# Shaping a minibinder for the aromatic patch of NLRP14

A phenylalanine at the start of a helix stands at the centre of this site on human NLRP14 (NACHT, LRR and PYD domains-containing protein 14). Other nonpolar side chains surround it, and glutamates line the rim. The starting binder has 86 residues and presents its first and third helices to this surface. None of these binders has been made or assayed; all structures and binding effects are computed.

Target sequence: GSHMADSSSSSFFPDFGLLLYLEELNKEELNTFKLFLKETMEPEHGLTPWNEVKKARREDLANLMKKYYPGEKAWSVSLKIFGKMNRKDLCERAKEEINWSAQLE

Starting binder: MTEEEKKREEKAWEASVKFLRQIKKEAKTAGDNISPEEIEKKVKEIFIQTFKDPDQYPESVKEILIKMLVKRFIRLLKKKKKKKKQ

Each design is built from the best design so far and compared with it. Residues belong to the binder unless marked as the target's.

## Around the aromatic patch

Does a design with R8T and V61L show enhanced predicted affinity over the start? R8 has no steady partner, and V61 rests against target F12. No, the two are comparable, and the start is retained. T8 stays unengaged and L61 meets the same ring, so the extra carbon seems to add little.

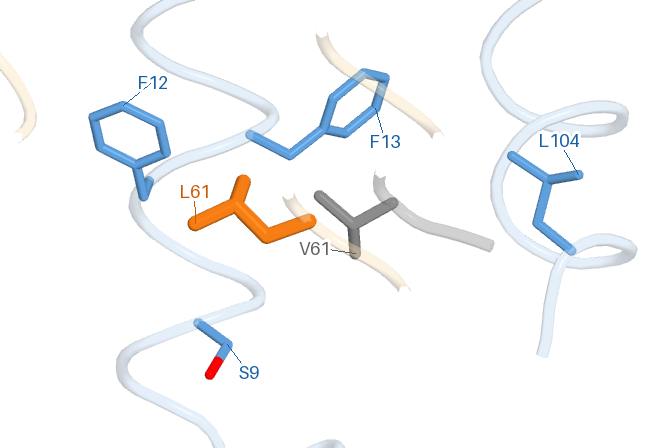
V61L near target F12 and F13, with the old side chain gray, the new one orange and target residues blue. In every panel, a dashed line is a polar contact in that particular model; the text goes by what most predictions agree on, which may be fewer bonds.

Would E5D, R21V and L69M be expected to mature affinity? E5 is free, R21 pairs with target E59 near the like-charged target R57, and L69 lies against target F16 and L20. No, they erode predicted affinity, and the binder cannot be placed reliably. Losing a salt bridge while loosening a nonpolar contact may be responsible.

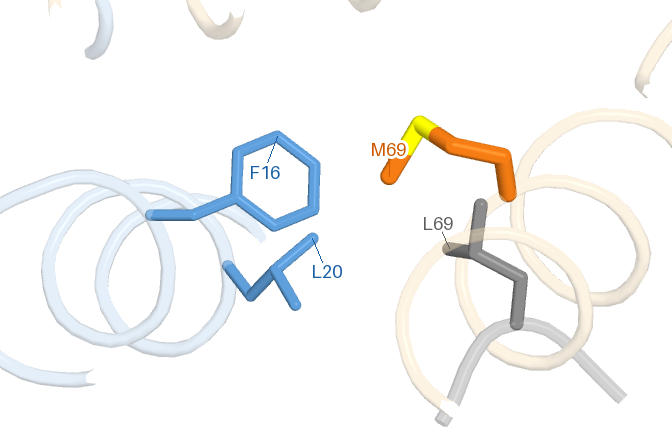
L69M beside target F16 and L20.

Is a design with W13F, Q56E and V61M likely to gain or lose affinity? W13 spans target D15, F16, L19, A62 and N63, Q56 has no lasting contact, and V61 meets target F12. It is likely to lose affinity. Its placement is uncertain, leaving no contacts from which to assign blame.

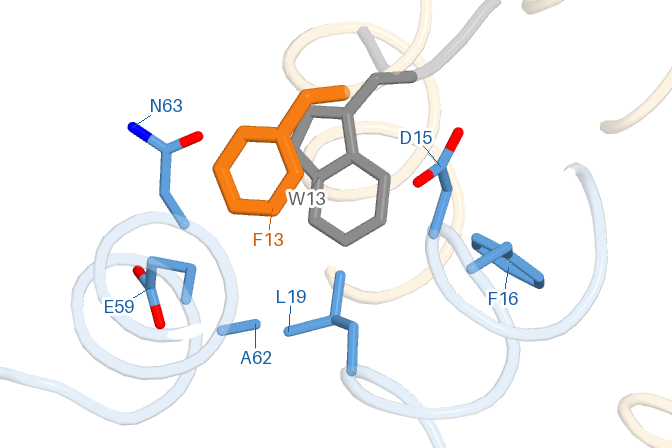
W13F among target D15, F16, L19, A62 and N63.

In which direction do M1Q, E9D and S16G push predicted binding? M1 is unattached, E9 pairs with target K66, and S16 sits against target F12 and F16. Upward, and this becomes the best design so far. Q1 hydrogen-bonds to the backbone of target S9, D9 bonds to target S10, and G16 only grazes the rings. Meanwhile L20 reaches target F16, L65 reaches target F13, and K71 pairs with target E97. Smaller side chains may let the helices settle closer, though no one change can claim the gain.

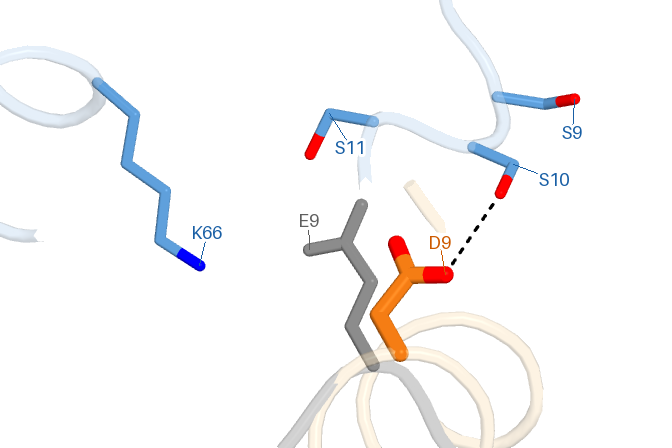
E9D near target S9, S10, S11 and K66.

## The nonpolar centre

Do R8L, I64V and L69V enhance predicted affinity? R8 brushes target S9 and S10, I64 meets target W100 and L104, and L69 meets target F16. No, they diminish it. L8 finds no partner, V64 touches target F13, S101 and L104, and V69 moves to target L20. Although contacts appear elsewhere, both V69 and L20 leave target F16, suggesting that the shorter valines fit the centre less well.

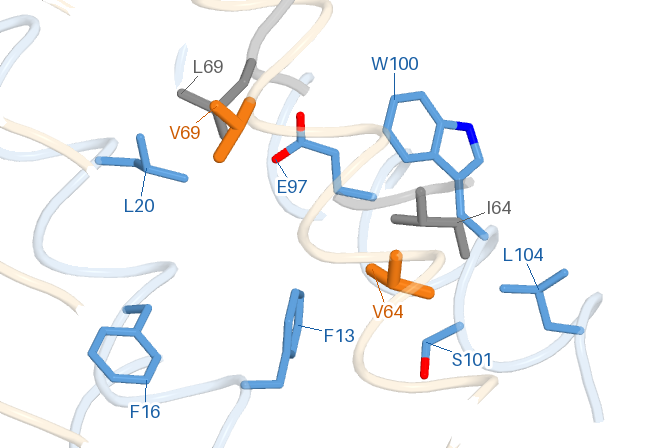
I64V and L69V with target F13, F16, L20, W100 and L104.

Would D9E, V17F and I64L count as affinity-maturing in the model? D9 bonds to target S10, V17 skims target F16, L19 and E59, and I64 leans on target W100 and L104. No, they erode predicted affinity severely, and no dependable arrangement emerges. A ring may crowd the space at position 17, but its effect is not isolated.

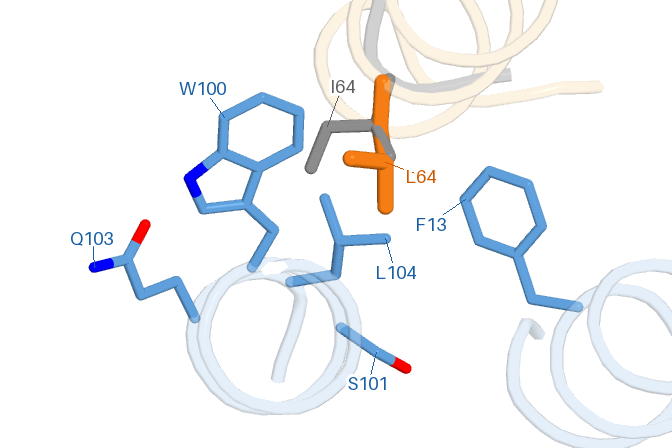
I64L near target F13, W100 and L104.

Are L65M, M68V and L69M likely to gain or lose affinity? L65 covers target F12, F13 and F16, M68 touches target L20 and W100, and L69 touches target F16. A large loss is likely. M65 holds only target F12, V68 meets target F13, E97 and W100, and M69 spans target F16 and L20. K71 also loses its salt bridge. Branched leucine at position 65 plausibly fills the space among the rings better than flexible methionine.

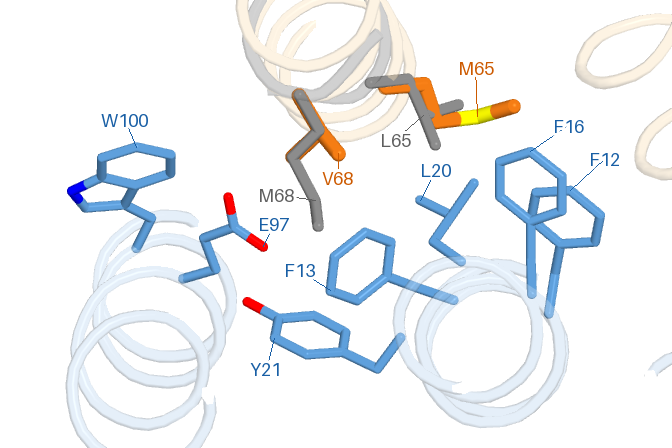
M68V and L65M facing target F12, F13, F16, L20 and W100.

Which way do G16A, L20F and K24R move predicted binding? G16 grazes target F12 and F16, L20 nestles among target F16, L19, L20 and E23, and K24 pairs with target E23. Steeply downward, with no trustworthy placement. All three changes add bulk to one helix face, which could hold it off the target.

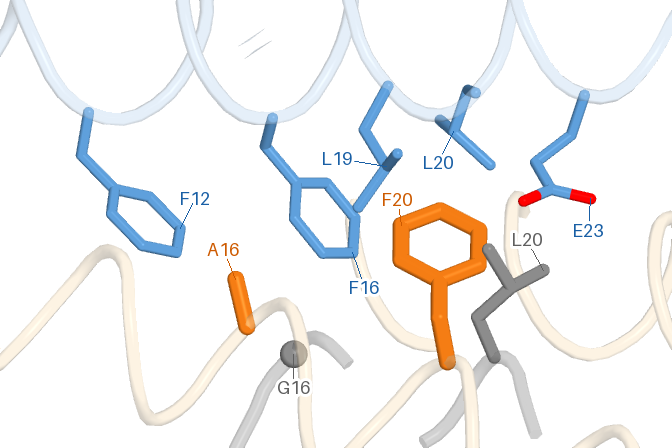
L20F and G16A opposite target F12, F16, L19, L20 and E23.

## The acidic rim and neighbouring positions

Does a design with Y57L and R75Y show enhanced predicted affinity? Y57, in a loop, has no steady contact, while R75 pairs with target E24 and lies against the like-charged target R93. No, it is diminished. L57 remains free, Y75 touches and hydrogen-bonds to target E24, and L20 slips off target F16. A neutral hydrogen bond may be a poor substitute for the salt bridge.

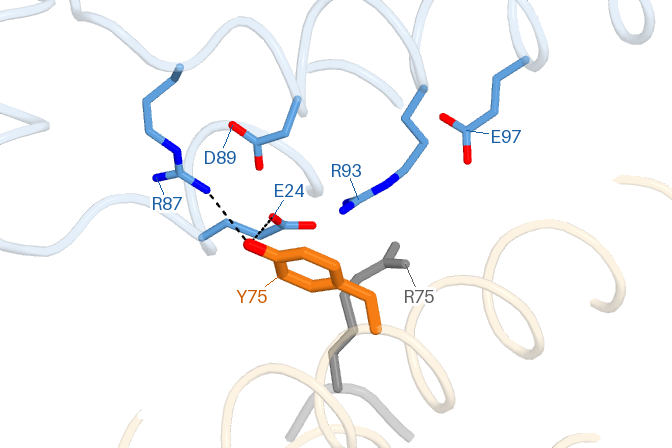
R75Y near target E24, R93 and E97.

Would L69K, R72K and R75H be predicted to mature affinity? L69 touches target F16, R72 lies along target E23 and bonds to its backbone, and both arginines pair with target E24. No, predicted affinity erodes sharply, and the complex is poorly defined. Burying a lysine beside a phenylalanine is probably costly, and histidine lacks arginine's reach and dependable charge.

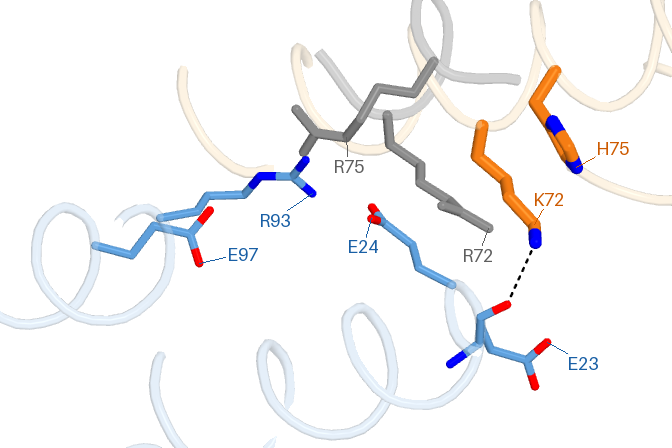
R72K and R75H beside target E23, E24 and R93.

Should W13I, V17K and R75T be expected to gain or lose affinity? W13 covers the surface around target L19 and A62, V17 skims target F16, L19 and E59, and R75 pairs with target E24. They are likely to lose a great deal, and the binder finds no reliable seat. Removing both a broad ring and a salt bridge may weaken two separate anchors.

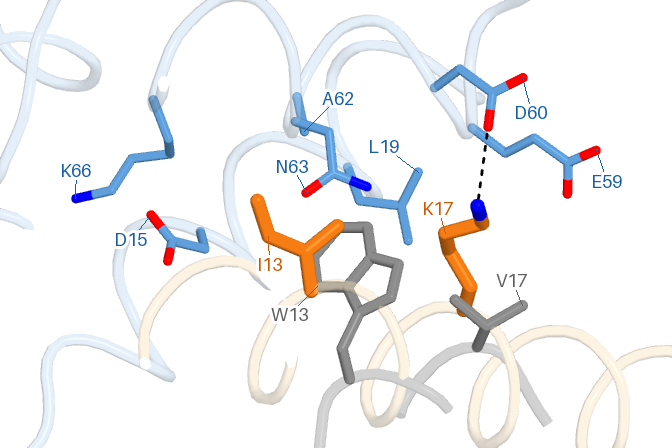
W13I and V17K near target D15, L19, E59, A62 and N63.

In which direction do Q1L, R8A and A12I push computed binding? Q1 bonds to the backbone of target S9, R8 brushes target S9 and S10, and A12 abuts target F12. Far downward, with the docking unresolved. Isoleucine may be too large for alanine's niche, and the other changes remove polar groups near the serines.

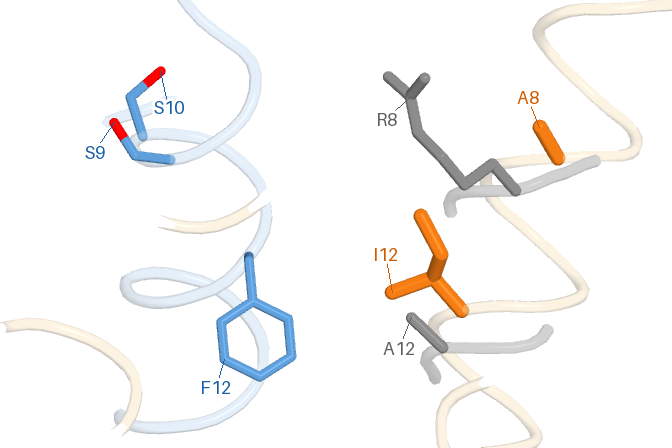
A12I and R8A beside target S9, S10 and F12.

Do R21K, V61M and R72F enhance predicted affinity? R21 pairs with target E59, V61 now touches target F13, and R72 engages target E23 and E24. Yes, and all three are carried forward. K21 keeps the salt bridge, M61 spans target F12 and F13, and F72 lies over target L20 and E23. Added nonpolar coverage apparently outweighs the loss of R72's polar bonds and of the contact between L20 and target F16.

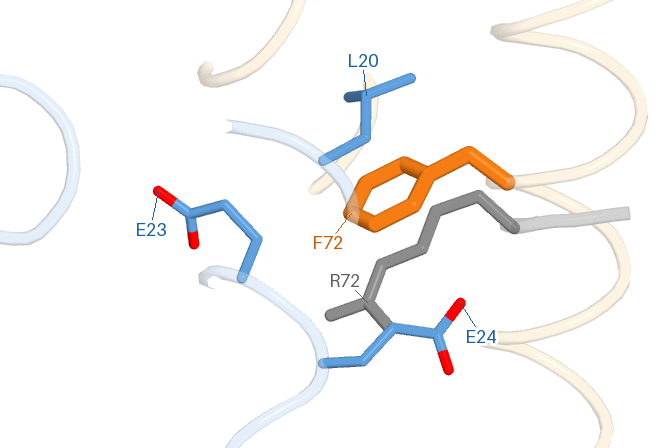
R72F next to target L20, E23 and E24.

Would L20Y, R75L and K79V be expected to mature affinity? L20 touches target L19, L20 and E23, R75 now pairs with target E24 and E97, and K79 grazes target E24 and N26. No, the predicted erosion is large. Y20 adds a contact with target F16 and a hydrogen bond to target E23, but L75 merely touches target E24, V79 is free, and L69 leaves target L20. Stripping positive charge from beside the glutamates is a likely cost, and the ring may displace L69.

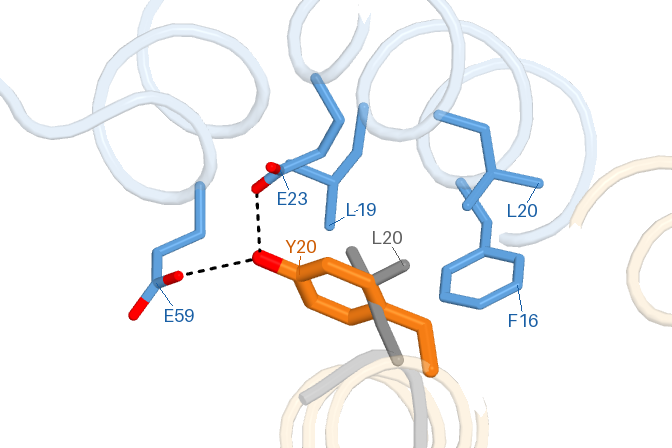
L20Y among target F16, L19, L20 and E23.

Is a design with F51M, M61I and M68S likely to gain or lose affinity? F51 skims target F12, M61 covers target F12 and F13, and M68 reaches target F13, F16, L20 and W100. It is likely to lose heavily. M51 disengages, I61 only brushes target F13, and S68 only brushes target L20. The shorter side chains probably leave the nonpolar surface underfilled.

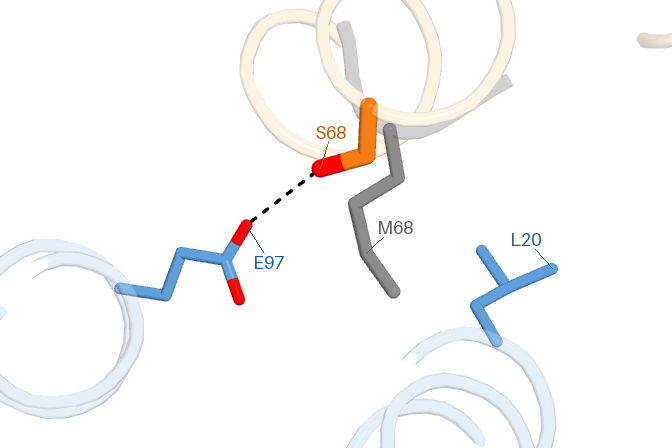
M68S near target L20 and E97, with the old binder overlaid on the new pose.

## The first helix and the loops

Which way do W13F and P54L push predicted binding? W13 touches target D15, F16, L19, A62 and N63, while P54 has no steady partner. Upward, making this the best design so far. F13 keeps those neighbours and L54 stays free. The binder shifts, bringing D9 to target S10, S11 and F12 while giving up some contacts, including R75's pairing with target E97. The smaller ring or the altered loop may allow a better seat. W13F and V61M both appeared in an earlier unfavorable design, so their value seems to depend on context.

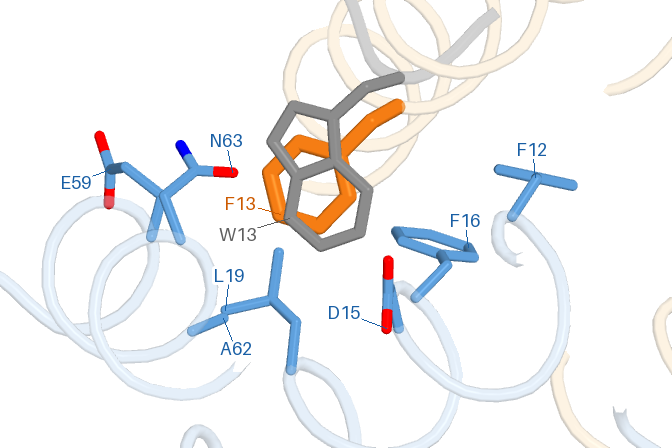
W13F with target D15, F16, L19, A62 and N63.

Do D9E and F13Y enhance predicted affinity? D9 touches target F12 and bonds to target S10 and the backbone of target S11, while F13 fills the site just described. No, they greatly diminish it. The binder shifts, E9 loses its partners, and Y13 keeps target D15, F16 and N63 but leaves target L19 and A62. Glutamate may be too long for the serine bonds, and a hydroxyl may suit the nonpolar recess poorly.

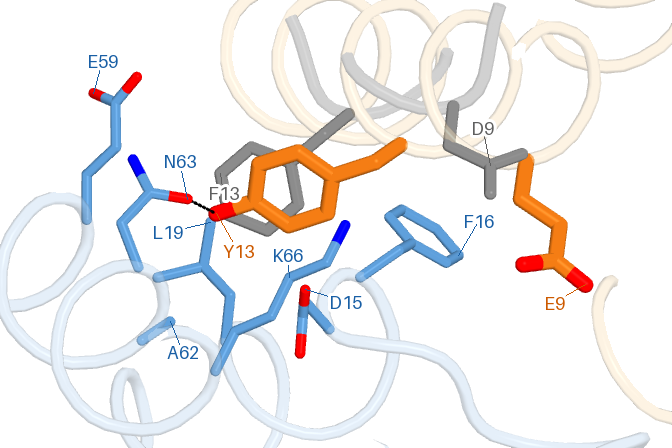
F13Y and D9E near target D15, F16, L19, A62 and N63.

Would T29V, K42F and K62A be affinity-maturing in the model? T29 and K42 make no steady target contact, and K62 lies against target F13. No, predicted affinity erodes sharply. V29 and F42 remain unengaged, A62 scarcely reaches the ring, F51 leaves target F16, and L20 leaves target E23. Lysine's hydrocarbon stem may provide useful cover, although the other changes could disturb the fold.

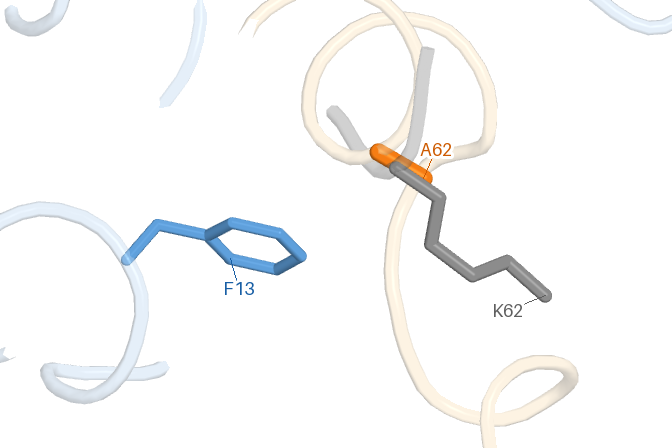
K62A beside target F13.

Are F19V, D32P and K84L likely to gain or lose affinity? None of the old residues touches the target steadily. They are likely to lose affinity. The replacements make no contact either, yet L20, F51 and F72 each lose a partner. The cause is unclear, though F19 may support the binder's own core.

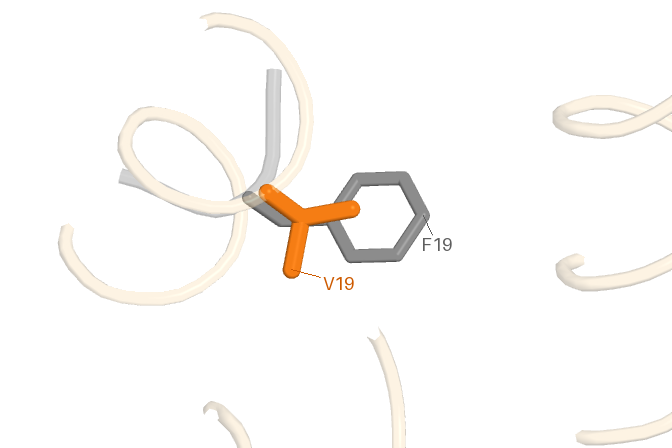
F19V, with no target residue close enough to draw.

## What the site favors

The best design overall carries M1Q, E9D, W13F, S16G, R21K, P54L, V61M and R72F. It is predicted to bind far better than the start, with a confidently modelled interface.

Final binder: QTEEEKKRDEKAFEAGVKFLKQIKKEAKTAGDNISPEEIEKKVKEIFIQTFKDLDQYPESMKEILIKMLVKFFIRLLKKKKKKKKQ

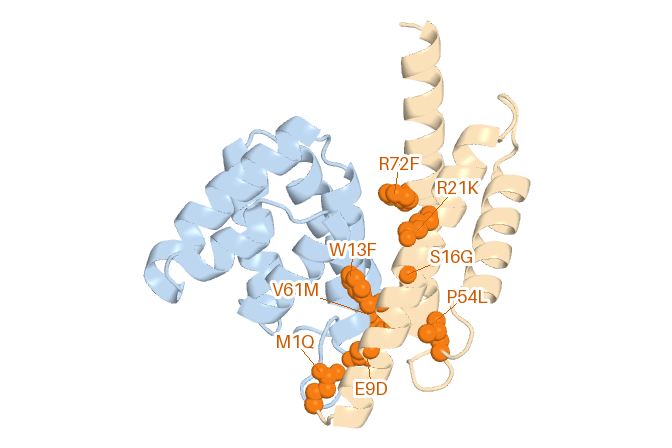
The final complex, with the target pale blue, the binder pale orange and side chains that differ from the start as orange spheres.

Because every design combines changes, preferences at single positions are inferences. The predictions favor close nonpolar coverage of target F12, F13, F16 and L20. Leucines at binder positions 20, 65 and 69 form the centre, supported by long methionines at 61 and 68, the stem of K62, and the loop rings F51 and Y57. Phenylalanine suits position 13, against target L19 and A62, and position 72, against target L20 and E23.

Along the first helix, the predictions favor small residues at 12 and 16 and a short aspartate at 9 for the target's serines. At the rim, they favor positive side chains, with K24 pairing with target E23 and R75 with target E24. They disfavor designs that add bulk at 12, 17 or 20, shorten 62 or 68, put a charge at 69, or replace R75. Even positions away from the interface call for care, since changing them can weaken predicted binding.